The starting antibody Fv covered a patch on a phage related protein from Bartonella, made up of a helix end, the loop following it, a second helix and neighbouring strands. All structures were predicted, and changes in binding were judged by a computational model of each interface, without measurement.

Target, possibly a single domain: MKADMDKIIREEARLIILKGLACERSETLSSAMIERLLYSYGIRRDGDFVRNELAWMEDQGAVTLKCMGSVLIAALTERGARHLDRSFSIEGIKRPKRSSIKDEVKDAQGRSWTVNSD

Starting design: VH: EVKLLESGGGLVKPGGSLKLSCTASGISVSVAWMSWVRQIPEKRLEWVASISYEGNLYYPDSVAGRFTISRDNVRNILYLQMSSLRSEDTALYYCARGGGLDYWGQGTLVTVSS VL: DIVMTQAAFSNPVTLGTSASISCRSTKSLLNSNGLTSLYWYLQKPGQSPQLLIYQGPFRASGVPNRFSSSGSGTDFTLRISRVEAEDVGVYYCAQLSQSSSTFGGGTKLEIK

Computed backbone of the complex, before any changes:
């Protein structure tokens, strides 16, 4: 029961990390920013948890990592991006929900624009 | 791996319209930051449009209201709809992939001339 | 509204020696990640631009370590040790922010 919940939390955290990376212009986040991101989603885990999840995700090719002092810098890969659009599935990362047709999209500051498809 | 191929350039009169396409392979346009960047030969690069992962659209003042970036996630194609074209829009138009503009197509030439 | 400024030409260099290309921004490029949103591109004659340096000091995949970037806040330098003939072209610095992207005017590297 508790082991199953840990698996669910890890799979959810991995998806949140991929989405957070994709939302950034740079497609990168520091491990410190990822910790804050996960906290905002109710995943209240420490920096060791974040580093372990990032290492696992790098092993799967979902991200690349560089060290900068005591923090890791995670960058989204093509493989991680394909998991997000459901054209590829990485075992151990929660599958994203199917997107509906979007008539309105928001930036990181909550500003909205209408996307006109032709 | 990643390939970007622009098309749809050509000769158009001032005030006219043109729609550029960028066919992507090796990457999905739906989850990458995608951009259009133009260049007058031997002159500087000028960014003209971006679409974010979330679908937010960004333009500089020089083209705002005249150009529209969009994407077809099923066909994996990025578009640039250009209208009210002016002579200063004459340039080679590149499609570029990712937040760091890691990959660039070869460009498609747009000439605005009477 | 960030302006990126470069000189149009570098001093001509002899093959095998070092070159430096300067870039200046009107605002700090330090972002909330603690990284600098500075990018360098090379456009070789007849080719599309190619990414050399991203997010401050990081070399893009396949870029040799003789390319390096340094600097602070608003002043940046691309250094090329042991310049080779294939390094000829125009070098662009850029800032890529959430809502805008701006390129420097480009610096042409010339060989003596």
């Amino acid at each position: 029961m508790k082991a199953d919940m840990d698996k669910i939390i890890r799979e959810e955290a991995r998806l949140i990390i991929l989405k957070g990376l994709a939302c950034e212009r740079s497609e990168t986040l520091s491990s410190a920013m990822i910790e804050r991101l996960l906290y905002s989603y109710g995943i209240r885990r420490d920096g060791d948890f974040v580093r372990n999840e990032l290492a696992w995700m790098e092993d799967q090719g979902a991200v690349t990592l560089k060290c900068m002092g005591s923090v890791l810098i995670a960058a989204l890969t093509e493989r991680g991006a394909r998991h997000l659009d459901r054209s590829f599935s990485i075992e151990g990362i929660k599958r994203p929900k199917r997107s509906s047709i979007k008539d309105e999209v928001k930036d990181a500051q909550g500003r909205s624009w209408t996307v006109n498809s032709d | 791996e990643v390939k970007l191929l622009e098309s749809g350039g050509g000769l158009v009169k001032p005030g006219g319209s043109l729609k550029l396409s960028c066919t992507a392979s090796g990457i999905s346009v739906s989850v990458a930051w995608m951009s259009w960047v133009r260049q007058i030969p031997e002159k500087r690069l000028e960014w003209v449009a971006s679409i974010s992962y979330e679908g937010n659209l960004y333009y500089p003042d020089s083209v705002a209201g005249r150009f529209t970036i969009s994407r077809d996630n099923v066909r994996n194609i990025l578009y640039l709809q250009m209208s009210s074209l002016r002579s200063e829009d004459t340039a080679l138009y590149y499609c570029a992939r990712g937040g760091g503009l890691d990959y660039w197509g070869q460009g498609t030439l747009v000439t605005v001339s009477s | 509204d960030i302006v990126m400024t470069q000189a149009a030409f570098s001093n001509p260099v002899t093959l095998g020696t070092s070159a430096s290309i300067s870039c200046r921004s009107t605002k700090s490029l330090l972002n909330s990640n603690g990284l600098t949103s500075l990018y360098w591109y090379l456009q070789k004659p007849g080719q599309s631009p190619q990414l050399l340096i991203y997010q401050g000091p990081f070399r893009a995949s396949g870029v040799p370590n003789r390319f390096s970037s340094s600097g602070s806040g608003t002043d940046f330098t691309l250094r090329i040790s042991r310049v080779e003939a294939e390094d000829v072209g125009v070098y662009y610095c850029a800032q890529l922010s959430q809502s805008s992207s701006t390129f420097g005017g480009g610096t042409k590297l010339e060989i003596k």

Numbering is sequential along each chain; binder residues are marked VH or VL, and unmarked residues are the target's. The loop around R25 lay at the centre, receiving hydrogen bonds from both chains. VH also reached E78, R82 and D85 on the second helix, while VL lay against K66, M68 and I73.

## Variant 1: VH Y53F and G98N

VH Y53 rested on A22 and C23, and VH G98 grazed E27. Replacing both was predicted to diminish binding greatly. No reliable pose emerged, so the contacts could not show whether the lost hydroxyl or the added side chain mattered more.

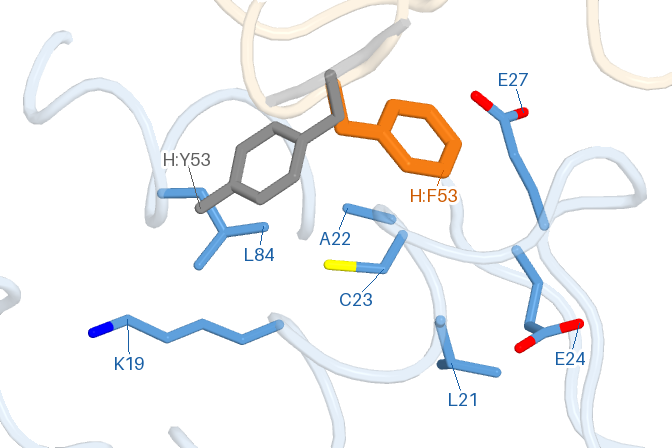
VH Y53F overlaid on the earlier pose near A22 and C23, with the old side chain gray, the new one orange and target residues blue. Each close-up shows one of several predicted models, with close polar atoms joined by dashes; the description keeps to bonds found in a majority of the models.

## Variant 2: VH S28Y, L57Y and G99Y

VH S28 hydrogen-bonded to D85, VH L57 brushed T114, and the backbone of VH G99 bonded to R25. Three tyrosines in their place gave a large predicted loss. The pose was again uncertain. Crowding of the central loop by VH Y99 was one possible cause.

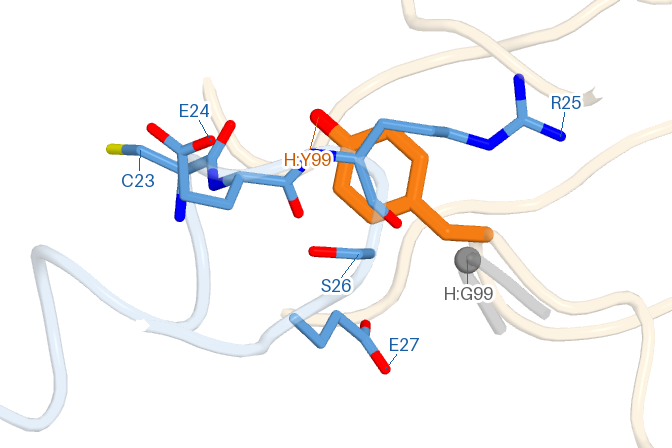
VH G99Y overlaid on the earlier pose beside R25, S26 and E27.

## Variant 3: VH V31L and G100P

VH V31 packed against A81, L84 and D85, whereas VH G100 had no steady contact. This pair was predicted to boost binding and became the running best. In a shifted pose, VH L31 retained only D85, and VH P100 met E27. Proline may have helped by stiffening CDR-H3 while adding contact surface, although the two changes were not separated.

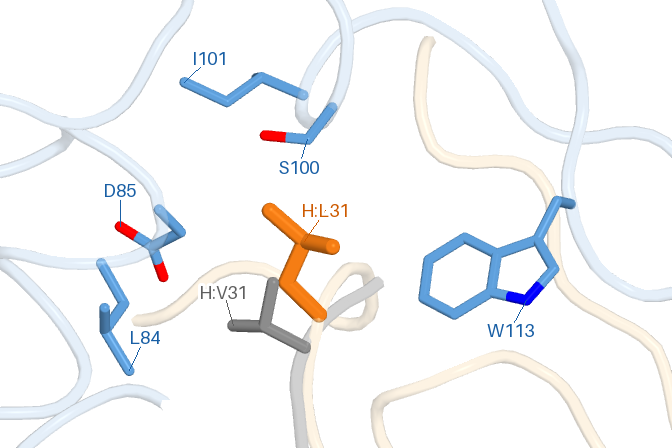
VH V31L near L84 and D85, with the old binder overlaid on the new pose.

## Variant 4: VH L57K, VL L96E and S101Q

VH L57 now lacked a steady partner, VL L96 skimmed R25, and VL S101 hydrogen-bonded to R25. The three changes brought a large predicted loss. VH K57 reached E104 and VL E96 reached R25, but neither formed a salt bridge, and VL Q101 merely packed against R25. The pose moved, breaking backbone bonds from VH to R82 and D85. Placing opposite charges together apparently did not offset that disruption.

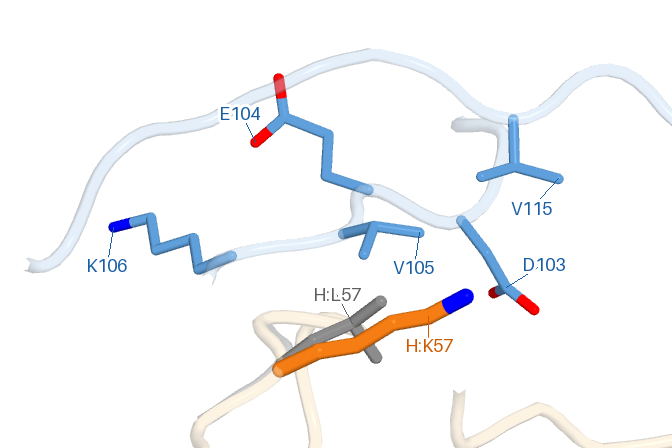
VH L57K near E104 and V105, with the old binder overlaid on the new pose.

## Variant 5: VH Y53K and VL F58V

VH Y53 lay on A22 and C23, and VL F58 on K66 and I73. Predicted binding was sharply diminished when both rings were replaced. The binder took a different pose, with VH K53 salt-bridged to E27 and VL V58 touching only K66. The new ion pair seemed a poor exchange for aromatic packing at two sites.

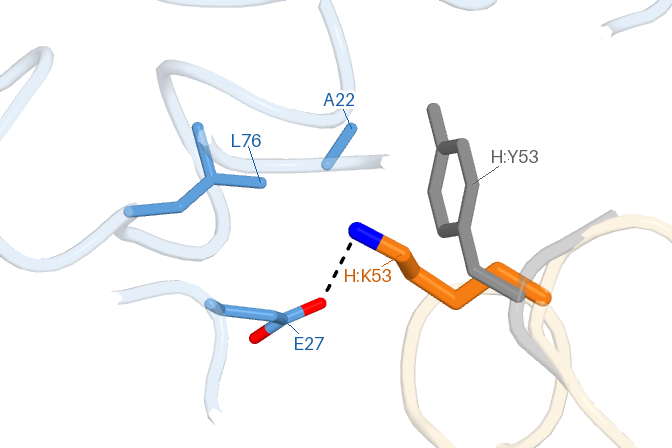
VH Y53K with A22 and E27, the old binder overlaid on the new pose.

## Variant 6: VH L31V and VL S97N

VH L31, which touched D85, reverted to valine, alongside a change at VL S97, whose backbone bonded to R25. Predicted binding was essentially unchanged, and the running best stood. VH V31 recovered A81 and L84, while VL N97 hardly reached R25. Unless the effects cancelled, either aliphatic residue suited VH 31, pointing indirectly to VH P100 as the source of the earlier gain.

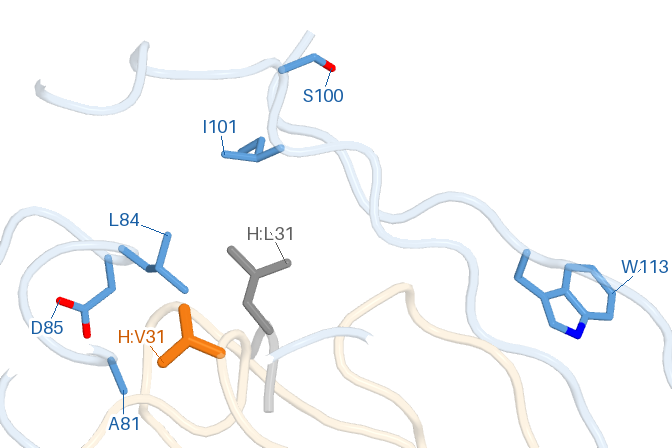
VH L31V beside A81, L84 and D85.

## Variant 7: VL F58S

The ring of VL F58, spanning K66 and I73, was replaced on its own. A large predicted loss followed. VL S58 left I73 and scarcely touched K66. The strands probably needed a broad nonpolar group over the isoleucine and the lysine's hydrocarbon stem, which the earlier valine would also have struggled to supply.

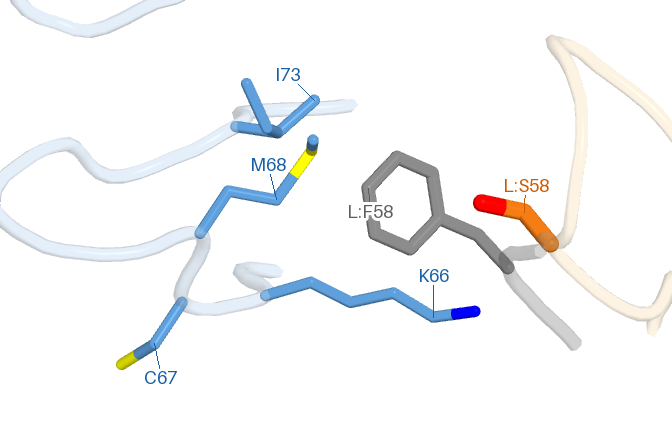
VL F58S facing K66, M68 and I73.

## Variant 8: VH E54W and Y103H

VH E54 packed on C23, and VH Y103 lightly touched E78. Together the changes were predicted to diminish binding. VH W54 spread over K19, A22, C23, V105 and V115 and made a backbone bond with N116, while VH H103 had no steady contact. The pose shifted and lost bonds to R82 and D85, suggesting that extra contact on one side came at the helix's expense.

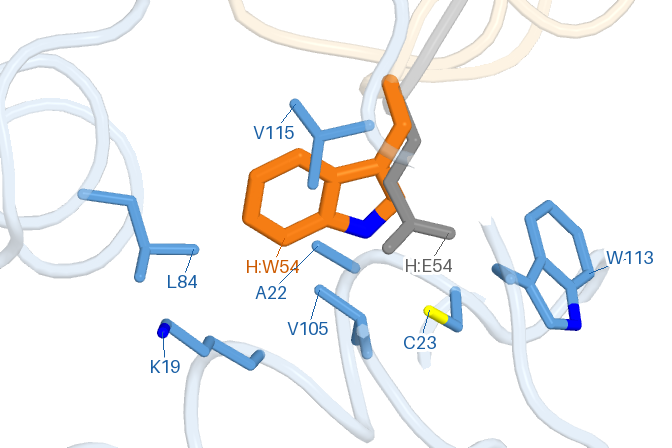
VH E54W among K19, C23, V105 and V115, with the old binder overlaid on the new pose.

## Variant 9: VH D102P

VH D102, in CDR-H3, made no steady target contact. Proline there yielded a predicted gain and was carried forward. It made no steady contact either, but VH R97 gained packing against E78, and VH S28 bonded to D85 through its side chain instead of its backbone. The benefit was presumably indirect, from restraining the loop or removing a negative charge.

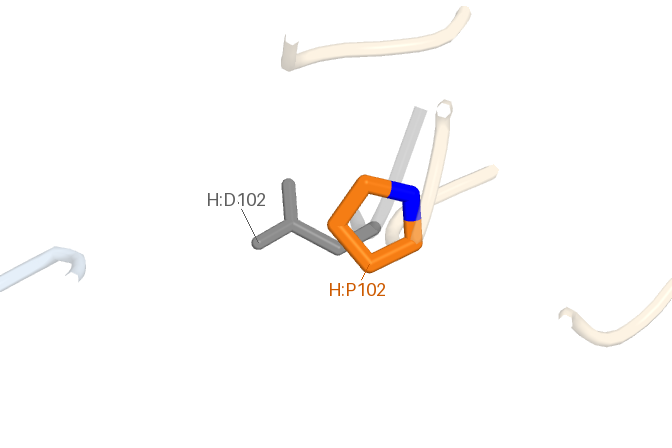
VH D102P, with no target residue close enough to be drawn.

## Variant 10: VH E54Q

VH E54, still against C23, was exchanged for its neutral amide. The model predicted no appreciable change, so the running best was retained. In a shifted pose VH Q54 added W113, while VH S28 lost its hydrogen bond to D85. These effects may have balanced, and the charge appeared dispensable.

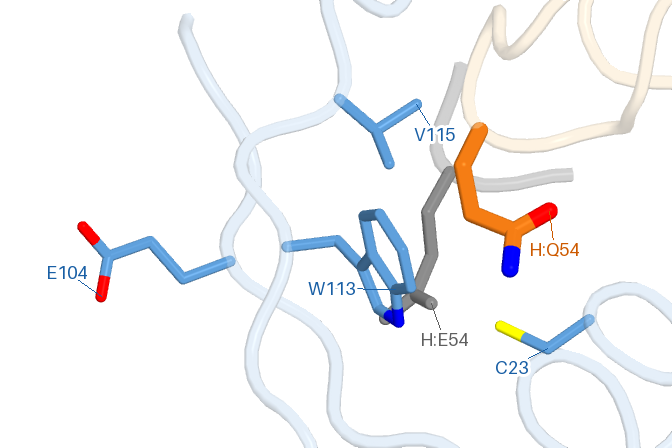
VH E54Q near C23, W113 and V115.

## Variant 11: VH E54Q, N56I and VL N33D

The change at VH E54, beside C23, was now combined with changes at VH N56, which had no steady contact, and VL N33, which packed on M33. The combination was predicted to boost binding, and all three entered the running best. VH Q54 touched C23, W113 and V115, VH I56 packed on W113, and VL D33 only brushed M33 and M68. Since glutamine alone had been neutral, isoleucine against the tryptophan ring was a plausible source of the gain, though VL D33 could also have contributed.

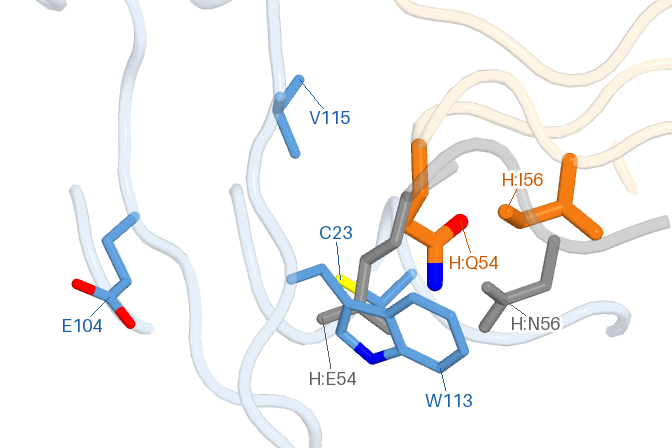
VH E54Q and N56I near C23, W113 and V115.

## Variant 12: VH S30K

VH S30 made glancing contact with D85 and S117. Lysine left predicted binding about level and was not kept. VH K30 packed on D85 without a salt bridge, perhaps because a flexible charge at the rim remained well solvated.

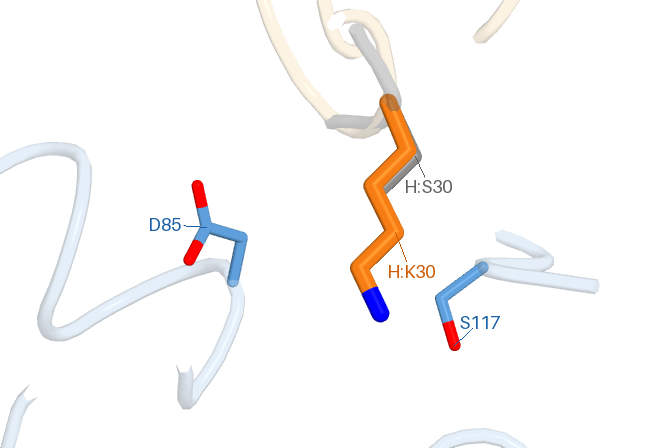
VH S30K beside D85 and S117.

## Variant 13: VH Y53T and VL L35F

VH Y53 by now covered A22, C23 and V115, while VL L35 packed on M68 and I73. The result of changing both was a large predicted loss. VH T53 no longer reached V115, VL F35 traded M68 for S30, and the shifted pose separated VH I56 from W113. Either the shorter threonine or the bulkier phenylalanine could have unsettled this nonpolar packing.

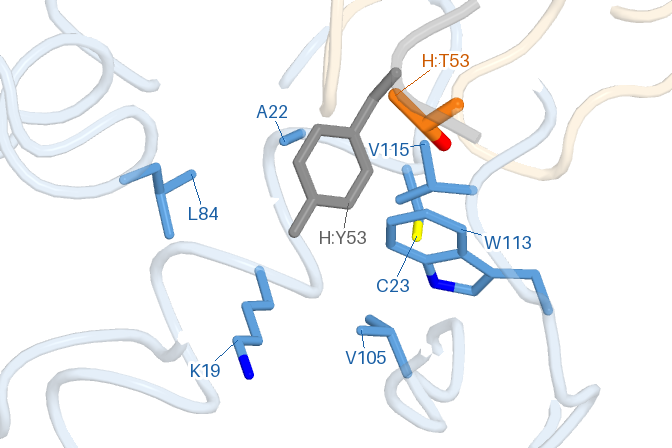
VH Y53T near A22, C23 and V115.

## Variant 14: VH S50P

VH S50 only just touched R25. With proline substituted, predicted binding fell steeply. VH P50 had no steady contact, the pose shifted, and VH Y53 and Q54 both left V115. Proline, which lacks a backbone amide hydrogen, may have distorted the strand supporting CDR-H2.

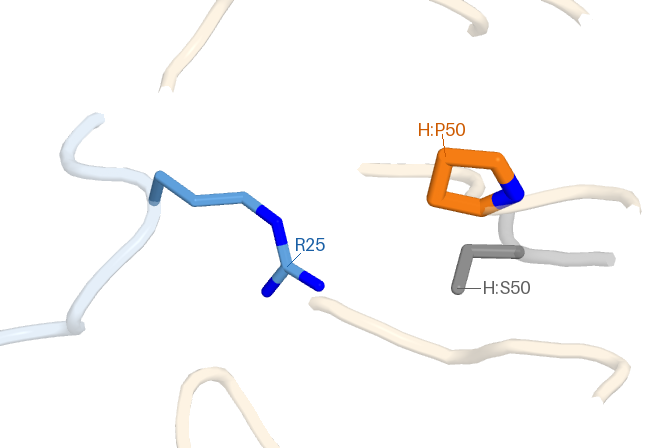
VH S50P beside R25.

## The resulting design

Variant 11 was the overall best, with a confidently modelled interface and a large predicted gain over the start. It carried VH V31L, E54Q, N56I, G100P and D102P, together with VL N33D.

Final design: VH: EVKLLESGGGLVKPGGSLKLSCTASGISVSLAWMSWVRQIPEKRLEWVASISYQGILYYPDSVAGRFTISRDNVRNILYLQMSSLRSEDTALYYCARGGPLPYWGQGTLVTVSS VL: DIVMTQAAFSNPVTLGTSASISCRSTKSLLNSDGLTSLYWYLQKPGQSPQLLIYQGPFRASGVPNRFSSSGSGTDFTLRISRVEAEDVGVYYCAQLSQSSSTFGGGTKLEIK

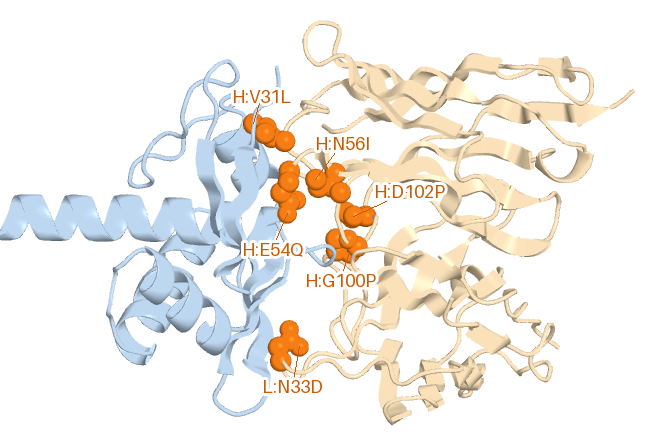
The final complex, with the target pale blue, the binder pale orange and side chains differing from the start as orange spheres.

The predictions favored a binder that held the central loop through hydrogen bonds from VH W33, the VH G99 backbone, VL Q55 and VL S101, and that paired VH R97 with E78. Nonpolar packing flanked this centre: a large side chain such as phenylalanine at VL 58 over K66 and I73, leucine at VL 35, and isoleucine at VH 56 against W113. Tyrosine was the safest choice at VH 53, although its replacements were never tested alone. Proline was favored at VH 102 and probably VH 100, while VH 31 accepted valine or leucine and VH 54 glutamate or glutamine.

The predictions argued against shrinking VL F58 or placing proline at VH 50. Less directly, they discouraged added bulk beside the central loop, new charges around R25, and extra contacts that pulled VH from R82 and D85.